The surface this binder covers sits on a GNAT family N-acetyltransferase from Eubacteriales. It takes in the end of a helix near the C-terminus, a loop from the middle of the chain and a stretch of strand near the N-terminus, mixing hydrophobic side chains with exposed backbone and a few charges. The binder is a 115-residue nanobody.

Target sequence: MERMNRLYLHIPRLEELDYRQKILLQPDTMAYNKGFHLQFIDYDNETGCIYFRKQDWKSWFDFWINQGPDRFYAYIVKREDHQFIGEVSFRYDKHYEAHMVGIIIEAQHRGKGYCEEALNLLVQVAFDIYGLERLQDDIPAERETAHKAFAKVGFKKKRVENGNILVELVKK

Starting nanobody: QVQLVESGGGLVQAGGSLRLSCAASGFSIGSYDVAWYRQAPGKEREWVAAINRGGSGTKYADSVKGRFTISRDNAKNTVYLQMNSLKPEDTAVYYCYVGLQDSYWGQGTQVTVSA

Residues are numbered sequentially along each chain, with no antibody scheme. Every structure and outcome here is a computed prediction, untested at the bench. Each mutant is built on, and compared with, the current lead, which at first is the starting nanobody.

## Mutant 1: Arg53Ala and Leu100Ala

Which predicted bin does Arg53Ala with Leu100Ala fall into: stronger binder, weaker binder or no change?

Prediction: A much weaker binder.

In the current lead, Arg53 in CDR2 rests against the target's Ile11 and Asn66 and hydrogen bonds to Asn66. Leu100 in CDR3 covers the target's Leu9 and Phe72. With alanine at both, no reliable binding pose emerges. Stripping away that much contact surface is a plausible cause, though either swap could be responsible.

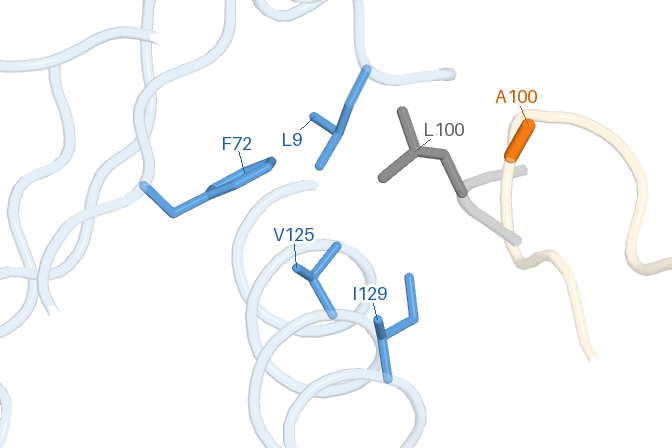
Leu100Ala laid onto the lead's pose near Leu9 and Phe72, with the old side chain gray, the new one orange and target residues blue. Dashes in these pictures mark polar contacts in a single prediction; the description keeps to bonds found in a majority of the models.

## Mutant 2: Arg53Glu

Is Arg53Glu expected to be neutral for binding?

Prediction: No, it is strongly detrimental.

The swap reverses the charge of the side chain lying on the target's Ile11 and Asn66, and the nanobody no longer docks convincingly. That leaves no new contacts to inspect, and shows only that this particular design tolerates the swap poorly.

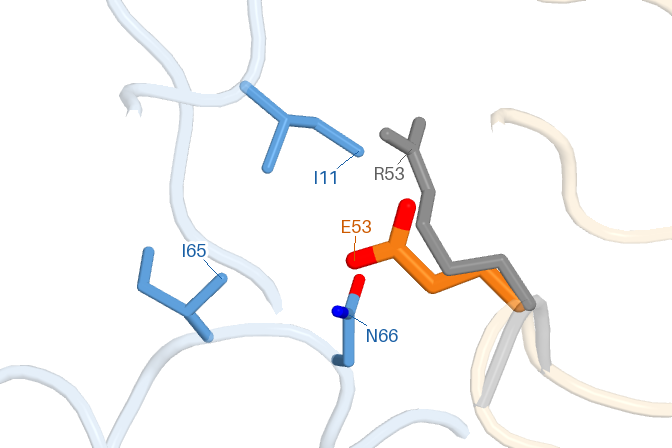
Arg53Glu laid onto the lead's pose beside target Ile11, Ile65 and Asn66.

## Mutant 3: Val34Leu and Ala35Val

Is Val34Leu with Ala35Val predicted to strengthen or weaken binding?

Prediction: It weakens binding sharply.

Both CDR1 positions lie near the target's Ile129: Ala35 sits against it, while Val34 only grazes it. Enlarging both leaves the complex without a dependable pose. Crowding against the helix, or within the nanobody itself, could explain this.

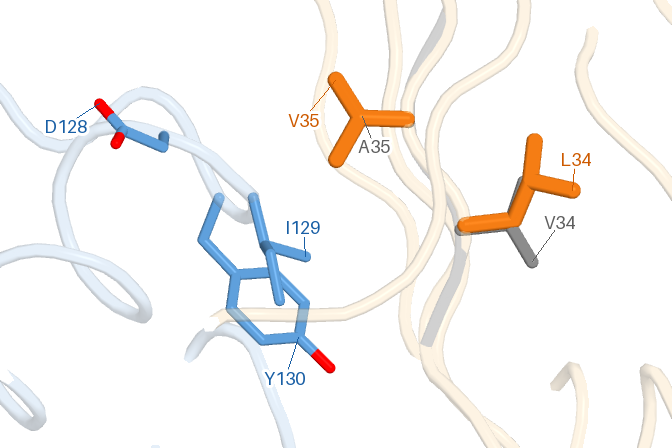
Ala35Val and Val34Leu laid onto the lead's pose near target Asp128, Ile129 and Tyr130.

## Mutant 4: Ser56Ile and Asp102Leu

Is any binding benefit expected from Ser56Ile with Asp102Leu?

Prediction: None. The pair is a major liability.

Ser56 in CDR2 brushes the target's Asn66, and Asp102 in CDR3 forms a salt bridge with the target's Arg79. Neither hydrophobic replacement keeps a lasting contact. The lost charge pairing probably matters, but its cost can't be separated from that of Ser56Ile.

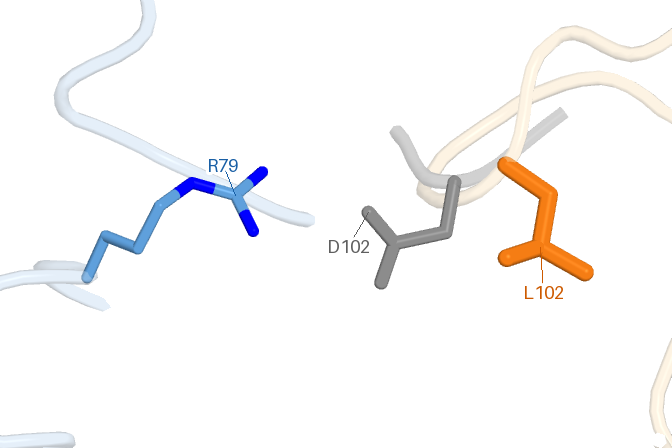
Asp102Leu beside the target's Arg79.

## Mutant 5: Asp33Thr

Does the model class Asp33Thr as affinity-enhancing, affinity-reducing or neutral?

Prediction: Affinity-reducing, by a wide margin.

Asp33 in CDR1 nestles against the target's Ile129 and Tyr130 and hydrogen bonds to the tyrosine. With threonine there, no trustworthy pose is found. Its branched shape may fit this spot badly, although there are no new contacts to confirm that.

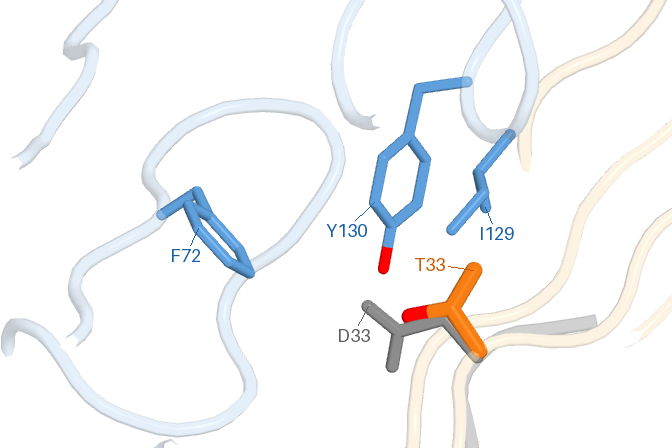
Asp33Thr laid onto the lead's pose near target Phe72, Ile129 and Tyr130.

## Mutant 6: Gly54Arg and Asp102Asn

Stronger, weaker or unchanged: where does predicted binding land for Gly54Arg with Asp102Asn?

Prediction: About unchanged.

Gly54 in CDR2 has no persistent contact, whereas arginine there leans on the target's Asn66. Meanwhile, uncharged Asn102 gives up the salt bridge and only skims the target's Arg79. A gain may be offsetting a loss, or both effects may be small. The lead stays as it is.

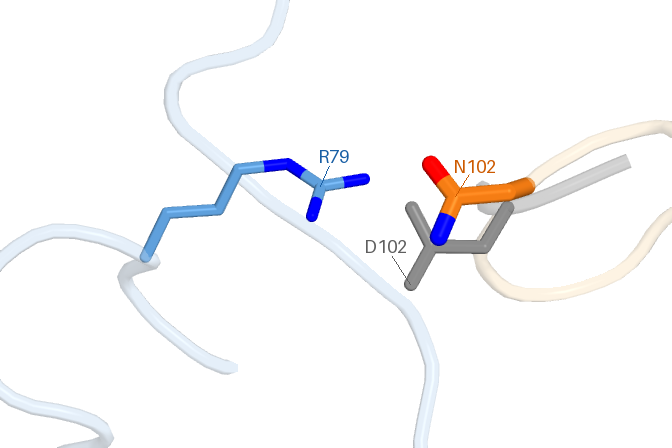
Asp102Asn beside the target's Arg79.

## Mutant 7: Gly57His and Lys59Leu

Is Gly57His with Lys59Leu neutral as far as modelled binding goes?

Prediction: No, it is highly detrimental.

In the lead's CDR2, Gly57 lightly touches the target's Gly68 and Pro69, while Lys59 lies across Pro69 and Leu132. The mutant has no settled pose. Histidine may be too bulky so close to the target loop, or leucine may lack lysine's reach.

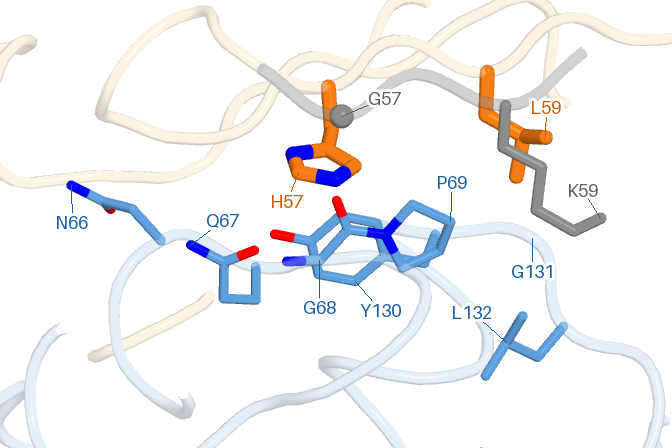
Lys59Leu and Gly57His near target Gly68, Pro69 and Leu132.

## Mutant 8: Asp102Arg

Should we expect Asp102Arg to strengthen or weaken binding?

Prediction: It weakens binding.

The salt bridge to the target's Arg79 disappears, and Arg102 finds no stable partner in its place. Because this swap comes alone, it is cleaner evidence about the position: a positive charge facing a target arginine is probably repelled.

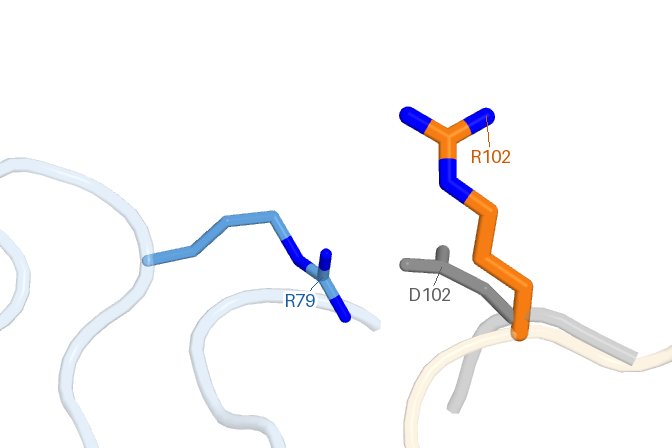
Asp102Arg beside the target's Arg79.

## Mutant 9: Asp33Leu

Does Asp33Leu bring any predicted binding benefit?

Prediction: None. It is a serious liability.

Leucine might seem a natural neighbor for the target's Ile129 and Tyr130, which Asp33 touches, yet the model cannot place this mutant with confidence. Hydrophobic character alone is evidently not enough here, and shape may count for more.

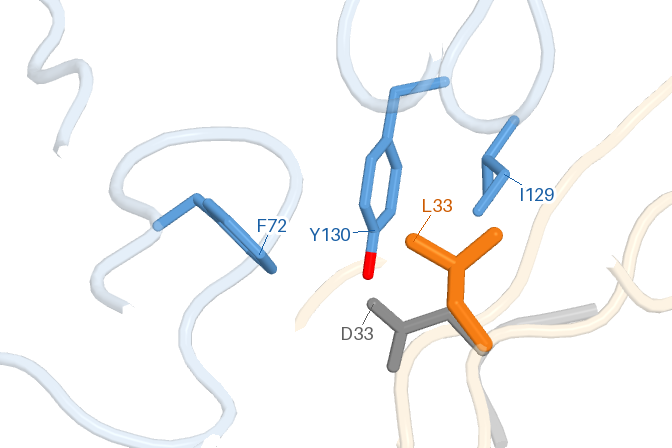
Asp33Leu laid onto the lead's pose near target Phe72, Ile129 and Tyr130.

## Mutant 10: Asp33Pro

Is Asp33Pro predicted to be affinity-enhancing, affinity-reducing or neutral?

Prediction: Affinity-enhancing.

Proline keeps the packing against the target's Ile129 and Tyr130 while giving up the hydrogen bond to Tyr130. That bond is therefore dispensable, and its loss is unlikely to be the whole story for threonine or leucine. Proline's compact ring may fit better and stiffen CDR1, while sparing the cost of partly burying a charge. Asp33Pro is carried forward into the current lead.

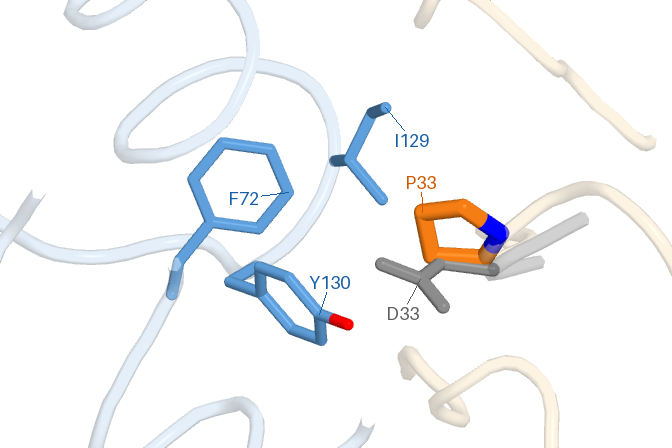
Asp33Pro near target Phe72, Ile129 and Tyr130.

## Mutant 11: Pro33Met and Ala35Lys

Which bin suits Pro33Met with Ala35Lys in the model: stronger binder, weaker binder or no change?

Prediction: A far weaker binder.

Pro33 and Ala35 both meet the target's Ile129, and Pro33 also meets Tyr130. With long, flexible side chains at both, no credible pose remains. Methionine gives up the ring's rigidity and lysine brings bulk and charge to a hydrophobic contact; either could do the damage.

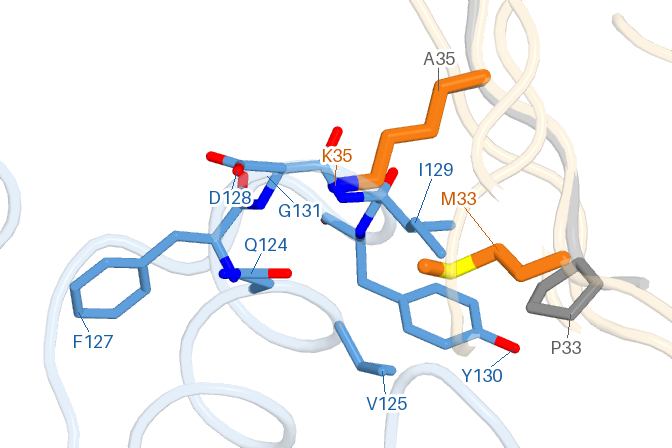
Pro33Met and Ala35Lys laid onto the lead's pose near target Asp128, Ile129 and Tyr130.

## Mutant 12: Ala35Glu and Thr58Arg

Is Ala35Glu with Thr58Arg a neutral change for predicted binding?

Prediction: No, it is very detrimental.

Ala35 touches the target's Ile129, while Thr58 in CDR2 makes only glancing contact with the target's Pro69. The mutant fails to dock reliably. Glutamate would put a charge against Ile129 and near the target's Asp128, which looks unfavorable, though Thr58Arg may contribute.

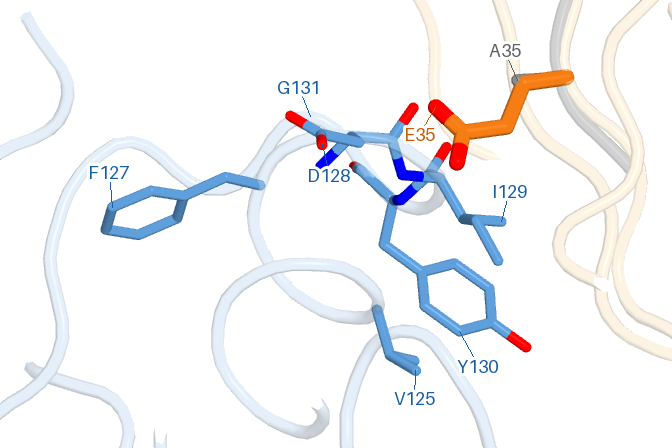
Ala35Glu laid onto the lead's pose near target Asp128, Ile129 and Tyr130.

## Mutant 13: Ala35Phe and Ser56Leu

Is Ala35Phe with Ser56Leu predicted to strengthen or weaken binding?

Prediction: It weakens binding greatly.

An aromatic ring replaces the methyl group on the target's Ile129, and leucine replaces the serine at the edge of the target's Asn66. No convincing pose survives. Valine, lysine, glutamate and phenylalanine at 35 all outsize alanine, which suggests a lack of room, but each arrives with a second swap.

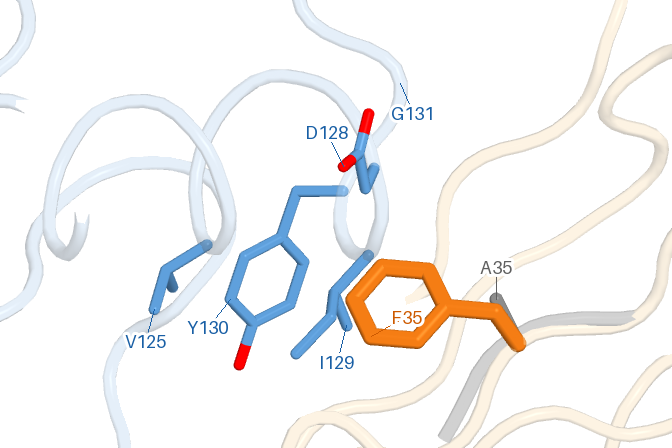
Ala35Phe laid onto the lead's pose near target Val125, Ile129 and Tyr130.

## Mutant 14: Gly57Ser

Is there any predicted binding benefit from Gly57Ser?

Prediction: None. It is a large liability.

Serine keeps glycine's faint contact with the target's Gly68 and Pro69 and just reaches Asp70. However, the binder's Asn52 loses its packing on Gly68. Even a small side chain may shift CDR2, perhaps because the loop needs a backbone shape that glycine adopts most easily. That would also fit mutant 7.

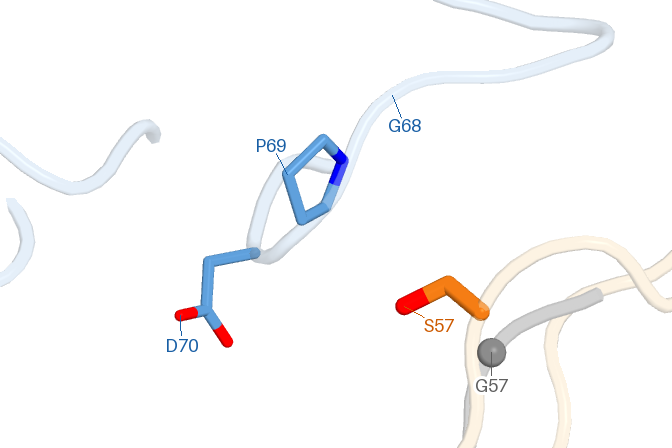
Gly57Ser near target Gly68, Pro69 and Asp70.

## Mutant 15: Gly99Leu

How does the model classify Gly99Leu: affinity-enhancing, affinity-reducing or neutral?

Prediction: Roughly neutral.

Gly99 in CDR3 scarcely reaches the target's Ile129, and leucine packs against it properly. Next door, though, the binder's Leu100 loses contact with the target's Ile11 and Phe72. One hydrophobic contact seems to come at the expense of another, and the swap is not kept.

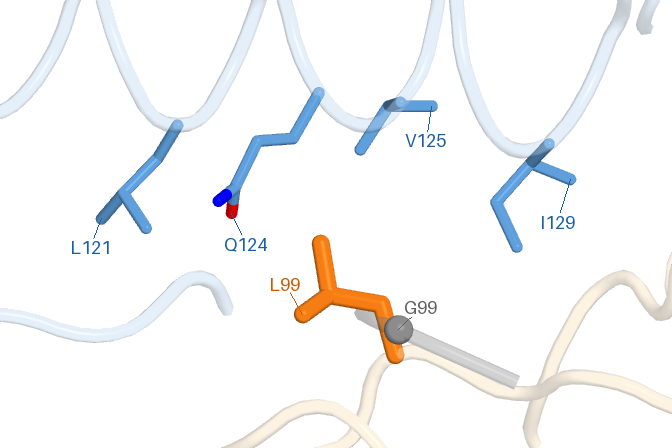
Gly99Leu near target Leu121, Val125 and Ile129.

## Mutant 16: Arg53Glu and Asp102Glu

Does Arg53Glu with Asp102Glu sort as a stronger binder, a weaker one or no change in the model?

Prediction: A stronger binder.

Glu102 keeps the salt bridge to the target's Arg79 and also pairs with Arg3, plausibly thanks to its extra methylene. Glu53 gives up arginine's packing on the target's Ile11, but stays against Asn66 and hydrogen bonds to its backbone. Around it, the binder's Asn52 gains packing on Asn66, and Gly54 gains a backbone hydrogen bond to that residue.

Arg53Glu alone fares very poorly in mutant 2, so its effect appears to depend on context: Pro33, Glu102 or both may make the difference. Neither new swap can take sole credit, and both join the current lead.

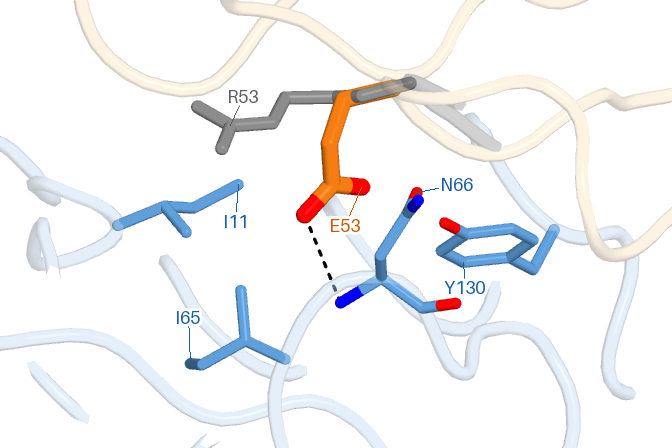
Arg53Glu near target Ile11, Asn66 and Tyr130.

## Mutant 17: Glu53His

Is Glu53His expected to leave binding unchanged?

Prediction: No, it is detrimental.

Histidine packs on the target's Ile11 and Asn66 but loses glutamate's hydrogen bond to the Asn66 backbone. Over in CDR3, Leu100 also loses a backbone-to-backbone hydrogen bond with the target's Leu9. The added packing apparently doesn't repay those losses.

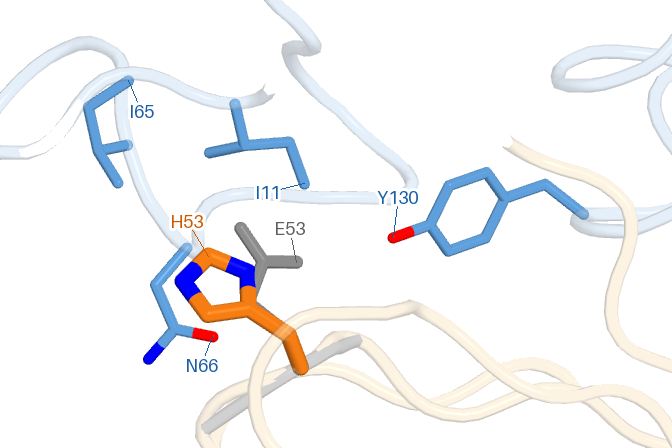
Glu53His near target Ile11, Ile65 and Asn66.

## Mutant 18: Glu53Asp

Is Glu53Asp predicted to strengthen or weaken binding?

Prediction: It weakens binding.

Aspartate keeps the charge and touches the target's Ile11 and Asn66, but it too misses the backbone hydrogen bond. The binder's Leu100 also stops packing on the target's Leu9. In this lead, glutamate's reach seems to matter beyond its charge.

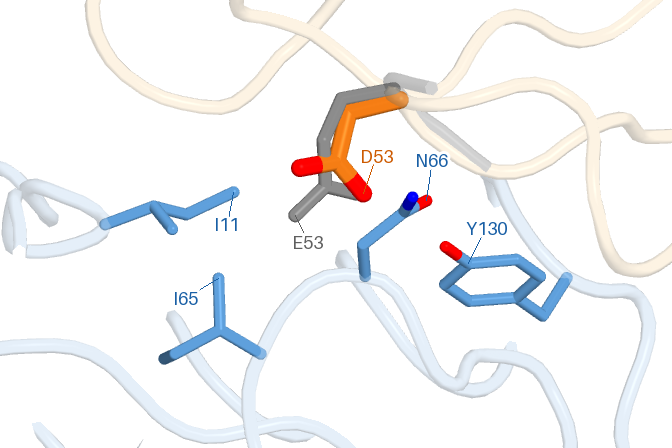
Glu53Asp near target Ile11, Ile65 and Asn66.

## What this target wants

The best design is mutant 16, carrying Asp33Pro, Arg53Glu and Asp102Glu. It is predicted to bind far better than the starting nanobody, with a confidently modelled interface.

Final sequence: QVQLVESGGGLVQAGGSLRLSCAASGFSIGSYPVAWYRQAPGKEREWVAAINEGGSGTKYADSVKGRFTISRDNAKNTVYLQMNSLKPEDTAVYYCYVGLQESYWGQGTQVTVSA

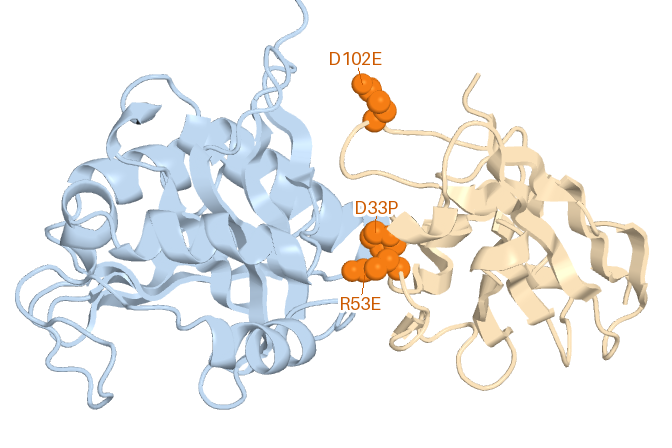
The final complex, with the target pale blue, the binder pale orange and side chains that differ from the start as orange spheres.

At the helix end, the predictions favor compact side chains: Pro33, Ala35 and Ala50 together cover the target's Ile129 and Tyr130. The binder's Tyr37 and Trp47 hydrogen bond to the backbone of Asp128 and Ile129, respectively, and its Tyr97 packs on both. Positions 37, 47, 50 and 97 go unvaried, so their role is inferred from contacts alone.

Along the target's Asn66 to Pro69 loop, the favored CDR2 offers hydrogen bonds from Asn52, Glu53, Gly54 and Ser56, keeps glycine at 57 and lays Lys59 across Pro69 and Leu132. In CDR3, the favored design sets hydrophobic Leu100 on the target's Leu9, Ile11 and Phe72, Gln101 on Tyr8, and a long acidic side chain at 102 toward Arg3 and Arg79.

The predictions argue against threonine or leucine at 33, serine at 57, arginine at 102, and histidine or aspartate in place of Glu53. Extra bulk at 35 and large hydrophobic residues at 56 also look risky, on the weaker evidence of paired swaps. They favor glutamate at 53 only in the company of Pro33 and Glu102, so that swap is best judged together with the rest of the interface.